The target is 3-oxoacyl-ACP synthase from Bacteroidia.

Target sequence: METVRYLSIKDNAVLCDGKEVLYLPGEDFPSFAKTLYKESGAEYPKFYKMSDMCKLGFLAAEFLLKDLDEVKVADPDQKALVLGCRASSLHADIEYSRTMNDIPSPALFVYTLANIVSGEIAIRHCFRGEELMLVQDGPESREHENYLKVLMAEGKTKFCISGFVDYDENGKYIAELSLIKKK

Starting minibinder: GLSKDEDRIIVTVHSPEGHLTPERVAERRARAPRLLEEFIRAEGSDPAEAEWESNPFDITATFRKR

Predicted complex (target, then binder):
């Protein structure tokens, strides 16, 4: 498998393949995200109603896929998502589930916000292949890489957005996404 | 891991409503256990020891890494 592009959003900066695309020092995330949305050229009014974590993932995908016509025209069933997030980012969802007094497994509720992020990217860019979510401590995860290898070896996936999207309770955020192509 | 258990791996195959047909949702859900079992074995673990949970949208496997 081949990495076509790598996109990073953190610390008020957008980097593409290690090169700075945009840097807005001193901006809070809402202001930074608004500027990124304008710079992306997207016209997607639903963006303004997204949570900050969802805005982060949406914007990372917009910049990752910009001008990649091969991905745009690819069969939607061959385009997959493999995203990770921290468990701590979803703590409030676990507490909410317990207050509903049902006895669901914590695993069933860990991914509520991350599933929304994955779903918005999938709808926006016509990714109708597999969608996998993992709990991981940061952008680097051996388990994530192993799942990606299993998925790409299966033979149905041609393109995959693989990466990490997280927005913690203190407003610290990171999105690191790779576009992976099957050889 | 989930909050405190760092030796556990939690992985979910998500089948979102809204852009998949019911047939495609069913196909994904039918394939998900096999794909997740291949992943569990790739991590050196035994699928028979994994905890499995599901709801209408998600199939989740939780297992210990080796």
């Amino acid at each position: 498998m081949e990495t076509v592009r790598y996109l990073s959003i953190k610390d008020n900066a957008v980097l593409c393949d290690g090169k700075e695309v945009l840097y807005l020092p001193g901006e809070d995330f809402p202001s930074f995200a608004k500027t990124l949305y304008k710079e992306s050229g997207a016209e997607y009014p639903k963006f303004y109603k997204m949570s900050d974590m969802c805005k982060l993932g949406f914007l990372a995908a917009e910049f990752l896929l910009k001008d990649l016509d091969e991905v745009k025209v690819a069969d939607p069933d061959q385009k997959a998502l493999v995203l990770g997030c921290r468990a701590s980012s979803l703590h409030a969802d676990i507490e909410y589930s317990r207050t509903m007094n049902d006895i669901p497994s914590p695993a069933l509720f860990v991914y509520t916000l991350a599933n929304i992020v994955s779903g918005e990217i999938a709808i926006r860019h016509c990714f109708r292949g597999e969608e996998l979510m993992l709990v991981q401590d940061g952008p680097e995860s051996r388990e994530h890489e192993n799942y990606l290898k299993v998925l790409m070896a299966e033979g149905k996936t041609k393109f995959c957005i693989s990466g990490f999207v997280d927005y913690d309770e203190n407003g610290k955020y990171i999105a690191e996404l790779s576009l992976i192509k099957k050889k | 891991g989930l909050s405190k258990d760092e030796d556990r791996i939690i992985v979910t195959v998500h089948s979102p409503e809204g852009h998949l047909t019911p047939e495609r949702v069913a196909e994904r859900r039918a394939r998900a256990p096999r794909l997740l079992e291949e992943f569990i074995r790739a991590e050196g673990s035994d699928p028979a020891e994994a905890e499995w949970e599901s709801n209408p949208f998600d199939i989740t496997a939780t297992f210990r890494k080796r």

All structures and changes in binding described here are computed predictions, with no measurement to confirm them.

Which way does predicted affinity move with Leu2Tyr in the binder?

It stays about level, so the starting design remains the baseline. Leu2, in a loop, rests against the target's Ala87 and Ile94. The larger tyrosine finds no lasting partner, while the binder's His19 gains contact with target Ala122. The leucine's original packing seems to contribute little.

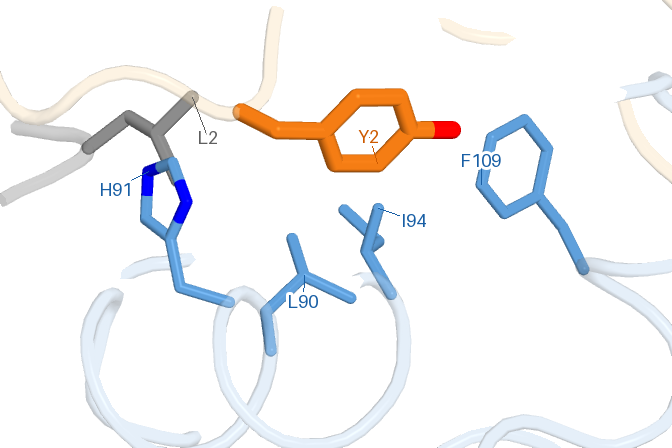
Leu2Tyr, with the old side chain in gray overlaid on the new pose, the new one in orange, and target Leu90, His91, Ile94 and Phe109 in blue. Each close-up shows one of several predicted models, with close polar atoms joined by dashes; only those that persist from model to model count as bonds in the text.

Claim: the variant with Arg24Glu and Arg28Met binds better than the baseline. Agree or disagree?

Disagree; it is predicted to bind worse. In the binder's first helix, Arg24 forms a salt bridge with target Asp77, while Arg28 pairs with target Glu131 and hydrogen-bonds to the backbone of Arg128 and Gly129. The variant cannot be placed reliably. Losing positive charge beside these acids is a plausible cause, though the swaps are not separated here.

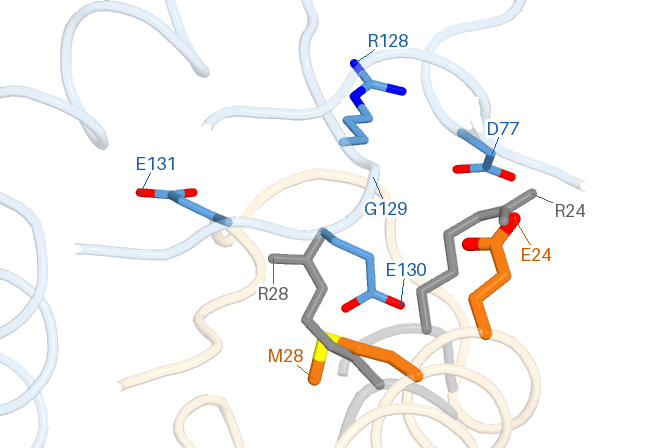
Arg24Glu and Arg28Met, with target Asp77, Arg128, Gly129, Glu130 and Glu131.

Is Glu38Tyr likely to make the binder stickier?

No, it is expected to be less sticky. Glu38, on the first helix, only grazes target Val150, and with tyrosine there the binding arrangement becomes uncertain. So faint a contact does not explain the loss.

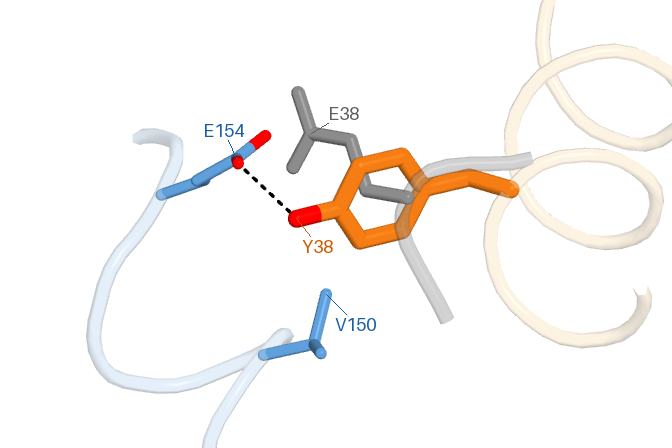
Glu38Tyr, with target Val150 and Glu154.

In which direction does computed affinity go with Arg28Trp?

Downward. Tryptophan cannot reproduce this helix arginine's salt bridge to target Glu131, and it has less capacity to hydrogen-bond to the target's backbone. No dependable pose emerges. The site appears to prefer a flexible, positive side chain to a bulky ring.

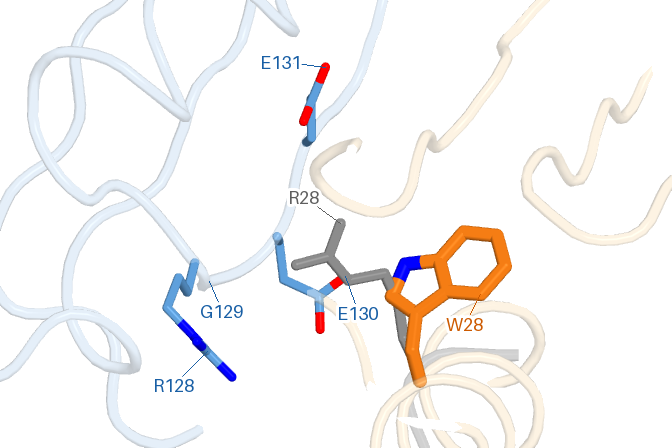
Arg28Trp, with target Arg128, Gly129, Glu130 and Glu131.

Claim: Glu17Pro improves on the baseline. Agree or disagree?

Disagree; modelled binding is about equal. Neither residue holds a contact with the target from this binder loop, although nearby His19 picks up target Ala122. The loop seems to tolerate proline's rigidity without profiting from it.

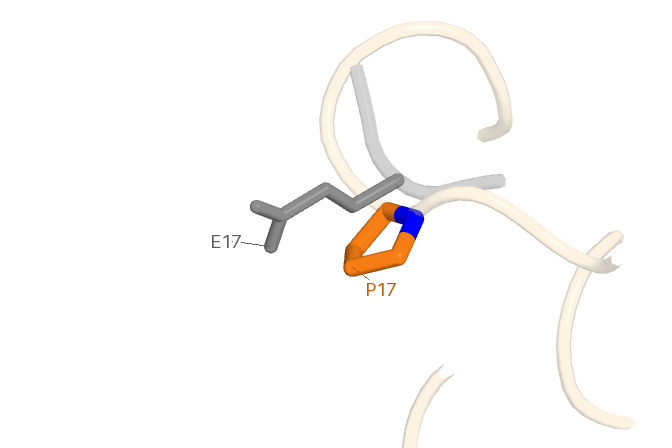
Glu17Pro, with no target residue near enough to draw.

Should His14Asn give the binder a firmer grip?

No, the predicted grip is much the same. The binder's loop residue His14 lies against target Asn115 and Glu131 and makes a backbone hydrogen bond with the latter. Asparagine keeps only the packing against Glu131, which suggests the rest is dispensable in this pose.

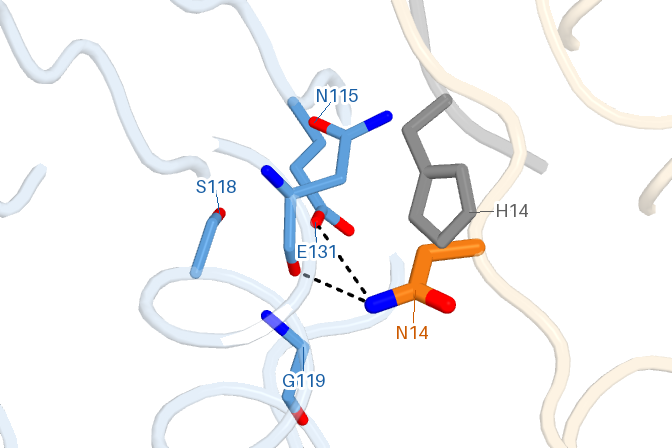
His14Asn, with the old binder overlaid on the new pose beside target Asn115, Ser118, Gly119 and Glu131.

Where does Leu2Met take the predicted affinity?

Nowhere much. Methionine is hydrophobic like leucine, yet it does not maintain the loop's contact with target Ala87 and Ile94. As with tyrosine, letting go of that patch carries no evident cost.

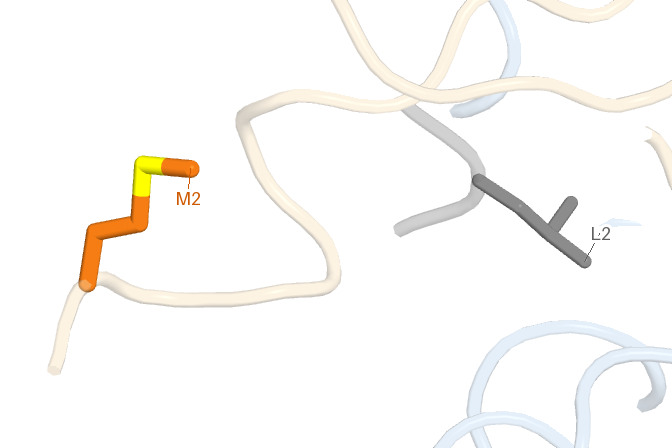
Leu2Met, with the old binder overlaid on the new pose and no target residue within drawing range.

Claim: Asn55Ser makes a better binder. Agree or disagree?

Disagree; the two are computed to be about even. Asn55, on the binder's second strand, just brushes target Leu108, and the shorter serine has no persistent contact. There was probably little to lose.

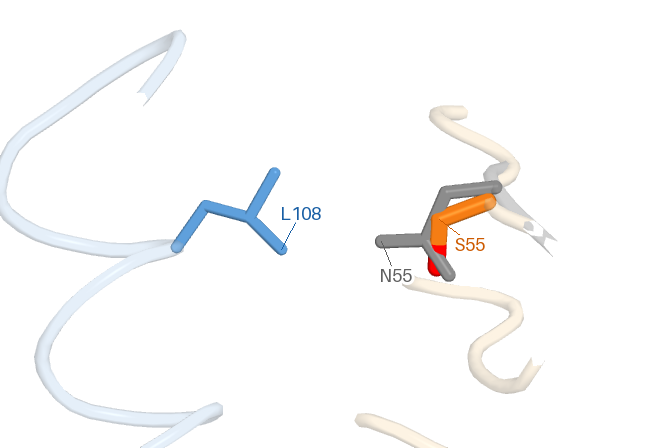
Asn55Ser, with target Leu108.

Is Leu35Tyr likely to make the binder cling more tightly?

No, predicted binding is far weaker. Leu35, on the first helix, nestles against target Glu130 and Tyr147, whereas the tyrosine variant has no trustworthy placement. A longer, rigid ring with a polar tip may not fit this space.

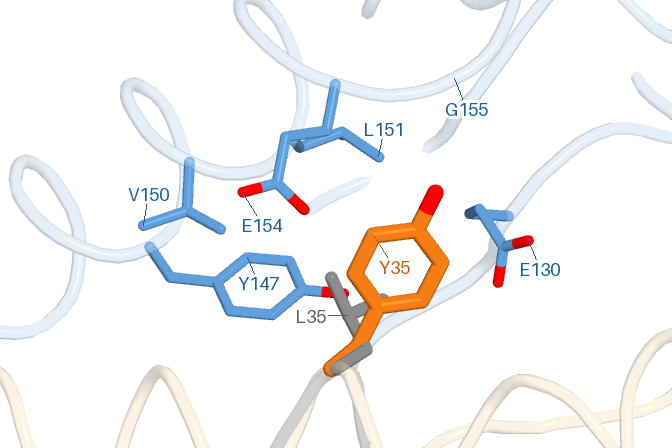
Leu35Tyr, with target residues including Glu130, Tyr147, Val150 and Leu151.

Which way does modelled affinity move with Glu43Gln?

It stays roughly put. Glu43, on the first helix, forms a salt bridge with target Arg142 but also sits beside the target's negative Glu143. Glutamine gives up both attraction and repulsion, which may cancel, and keeps the packing and the hydrogen bond to target Asn146. The binder's Phe39 also gains contact with target Leu132.

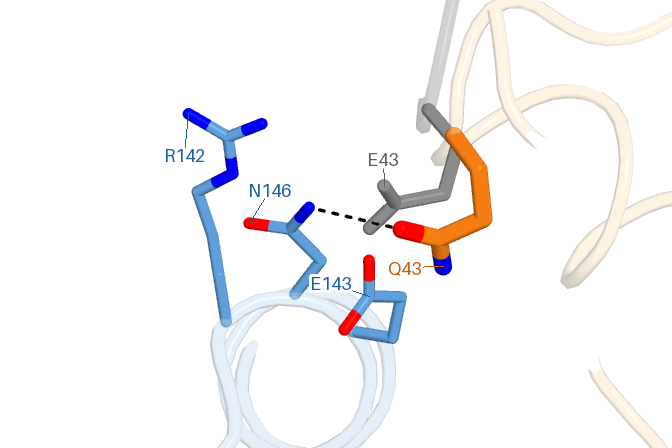
Glu43Gln, with target Arg142, Glu143 and Asn146.

Claim: Arg24Leu together with Glu43Lys beats the baseline. Agree or disagree?

Disagree; the pair is predicted to bind worse. Leucine cannot keep Arg24's salt bridge to target Asp77, and lysine would bring positive charge near target Arg142, albeit also near Glu143. Either helix swap could be responsible, and the variant's pose is too uncertain to tell.

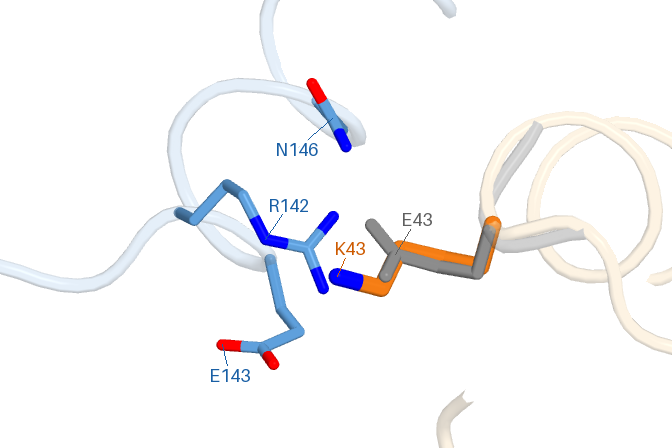
Glu43Lys, overlaid on the earlier design's pose beside target Arg142, Glu143 and Asn146.

Are Ile10Leu and Glu38Lys likely to make the binder stickier?

Yes, far stickier by prediction, and this variant becomes the baseline. On the binder's first strand, Ile10 packs and pairs backbones with target Val135. In the variant the pose shifts, and Leu10 pairs with target Met133, packing against it and Tyr111. On the helix, Lys38 forms a salt bridge with target Glu154, which glutamate could not do.

The binder's Asp7 and Ile9 now reach target Tyr147, and its Arg8 meets target Tyr111, while its Val11 loses packing against target Leu132 and Leu134. Both the new strand alignment and the charge pairing may help, but neither swap is tested alone.

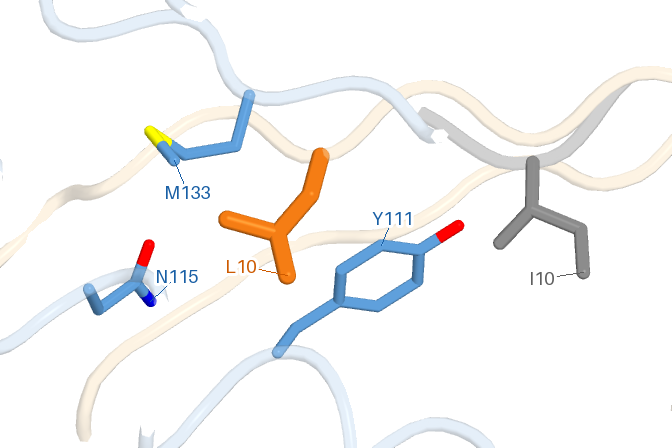
Ile10Leu, with the old binder overlaid on the new pose beside target Tyr111, Asn115 and Met133.

In which direction does Val11Gln send the predicted affinity?

Sharply downward. Val11, on the first strand, now only skims target Glu130, Glu131 and Leu132, and the glutamine variant cannot be positioned with confidence. Those light contacts hardly explain the drop. Perhaps valine, which favors strands, supports the shape needed for backbone pairing.

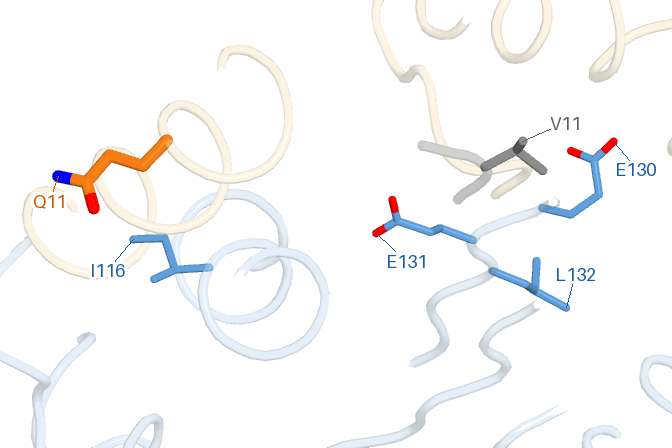
Val11Gln, overlaid on the earlier design's pose beside target Ile116, Glu130, Glu131 and Leu132.

Claim: combining Leu2Glu and Arg8Val gives a better binder. Agree or disagree?

Disagree; computed binding is far worse. In the shifted baseline, Leu2 touches target Val135, and Arg8, on the first strand, lies against target Tyr111. Neither replacement holds a contact. The blame cannot be divided, and the earlier tolerance at position 2 may not apply in this pose.

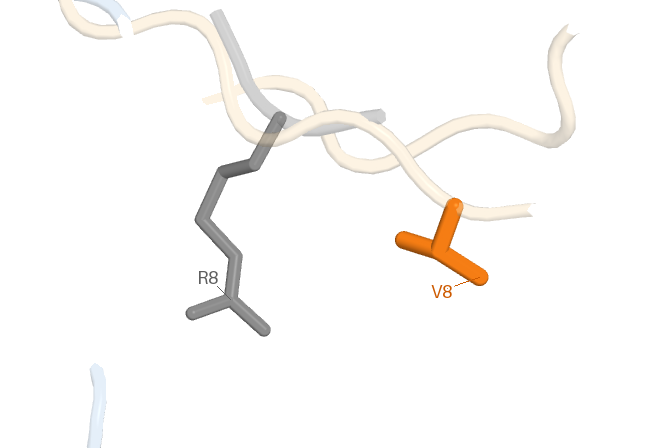
Arg8Val, with the old binder overlaid on the new pose and no target residue close enough to show.

Is Phe39Leu likely to tighten the binder's hold?

Yes, a tighter hold is predicted, and the swap joins the baseline. From the first helix, Phe39 presses against target Leu132, Tyr147, Val150 and Leu151, and leucine keeps all but Leu151. The binder's Arg8, Val11 and Ala42 gain contacts with target Val135, Leu132 and Asn146 respectively, while packing against target Tyr111 and Leu108 is lost. The smaller side chain may let the binder settle more snugly.

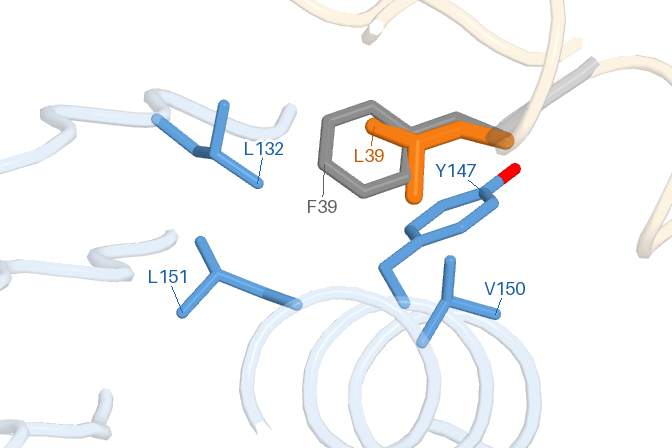
Phe39Leu, with target Leu132, Tyr147, Val150 and Leu151.

Which way does expected affinity move with Glu43Asp?

Downward. The shorter aspartate loses the salt bridge to target Arg142 and the hydrogen bond to Asn146, yet stays near the target's negative Glu143. The binder's Ala42 also loses its bond to Asn146. Since glutamine was tolerated in the earlier pose, reach may matter more here than negative charge.

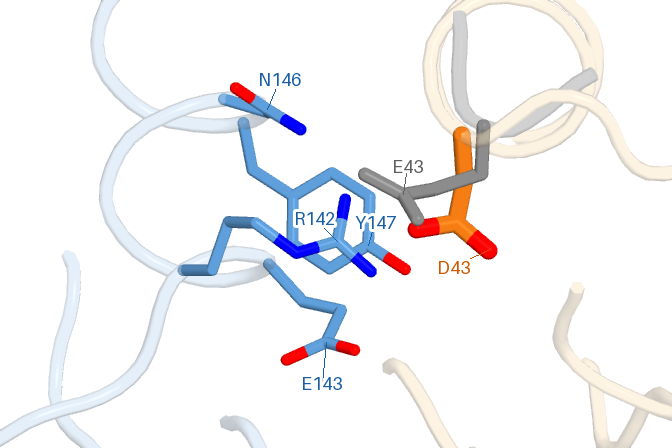
Glu43Asp, with target Arg142, Glu143, Asn146 and Tyr147.

Claim: Pro16Thr plus Asn55Trp outperforms the baseline. Agree or disagree?

Disagree; modelled binding is much worse. Neither the loop's Pro16 nor the second strand's Asn55 consistently touches the target in the baseline. Thr16 stays free too, but Trp55 meets target Pro106, the pose shifts, and the binder's Asp7 loses its packing against target Tyr147. The ring may displace the binder, or losing proline may loosen the loop.

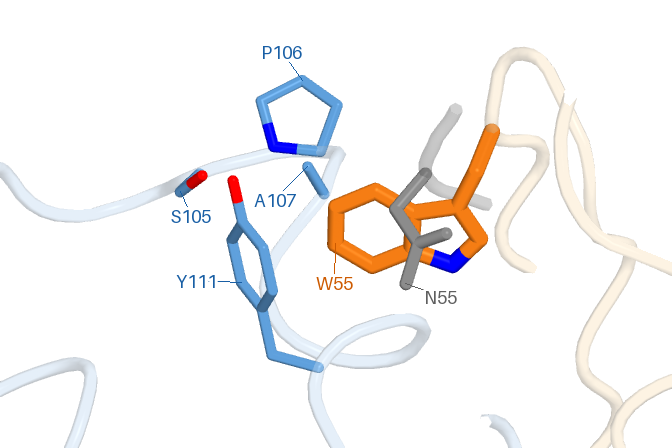
Asn55Trp, with target Ser105, Pro106, Ala107 and Tyr111.

Is Leu39Val likely to make the binder stickier?

No, it is predicted to be far less sticky. Valine keeps contact with target Tyr147 but loses Leu132 and Val150. Hydrogen bonds from the binder's Asp7 to target Tyr147 and from its Arg28 to target Arg128 also disappear. Valine is probably too short for this patch, and its branching suits a helix less well.

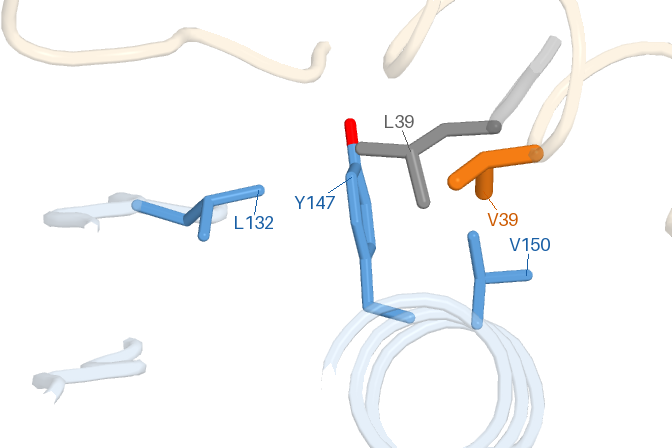
Leu39Val, with target Leu132, Tyr147 and Val150.

Which design comes out best overall?

The one carrying Ile10Leu, Glu38Lys and Phe39Leu, which is predicted to bind far better than the start and has a confidently modelled interface.

Final sequence: GLSKDEDRILVTVHSPEGHLTPERVAERRARAPRLLEKLIRAEGSDPAEAEWESNPFDITATFRKR

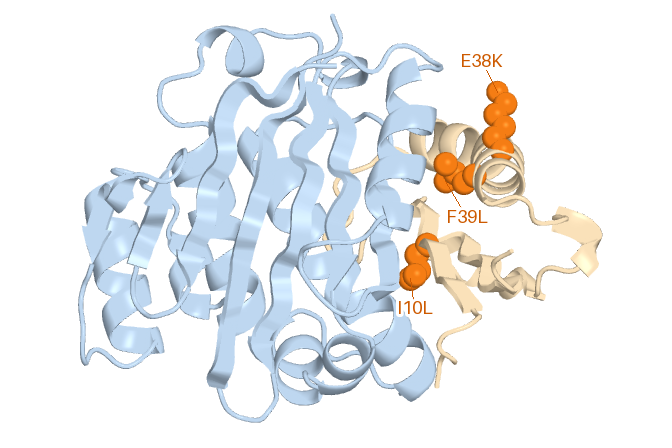
The whole final complex, with the target pale blue, the binder pale orange, and the side chains from Ile10Leu, Glu38Lys and Phe39Leu as orange spheres.

What does this target want from a binder?

The predictions favor a strand that pairs with the target's own, with binder Arg8, Leu10 and Thr12 bonding to the backbones of target Val135, Met133 and Glu131, and with valine kept at position 11. Alongside it, they favor medium-sized hydrophobic side chains on the helix: Leu35, and Leu39 against target Leu132, Tyr147 and Val150.

Around that core, the favored design sets positive side chains opposite acids, with binder Arg24, Arg28, Arg31 and Lys38 facing target Asp77, Glu131, Glu130 and Glu154. Binder position 43 appears to need a polar side chain long enough to reach target Asn146.

The predictions argue against large aromatics at binder positions 28, 35 and 38, glutamine at 11, valine at 39 and aspartate at 43. They also disfavor replacing Arg24, changing Leu2 with Arg8, and combining Thr16 with Trp55, although that evidence comes only from paired swaps.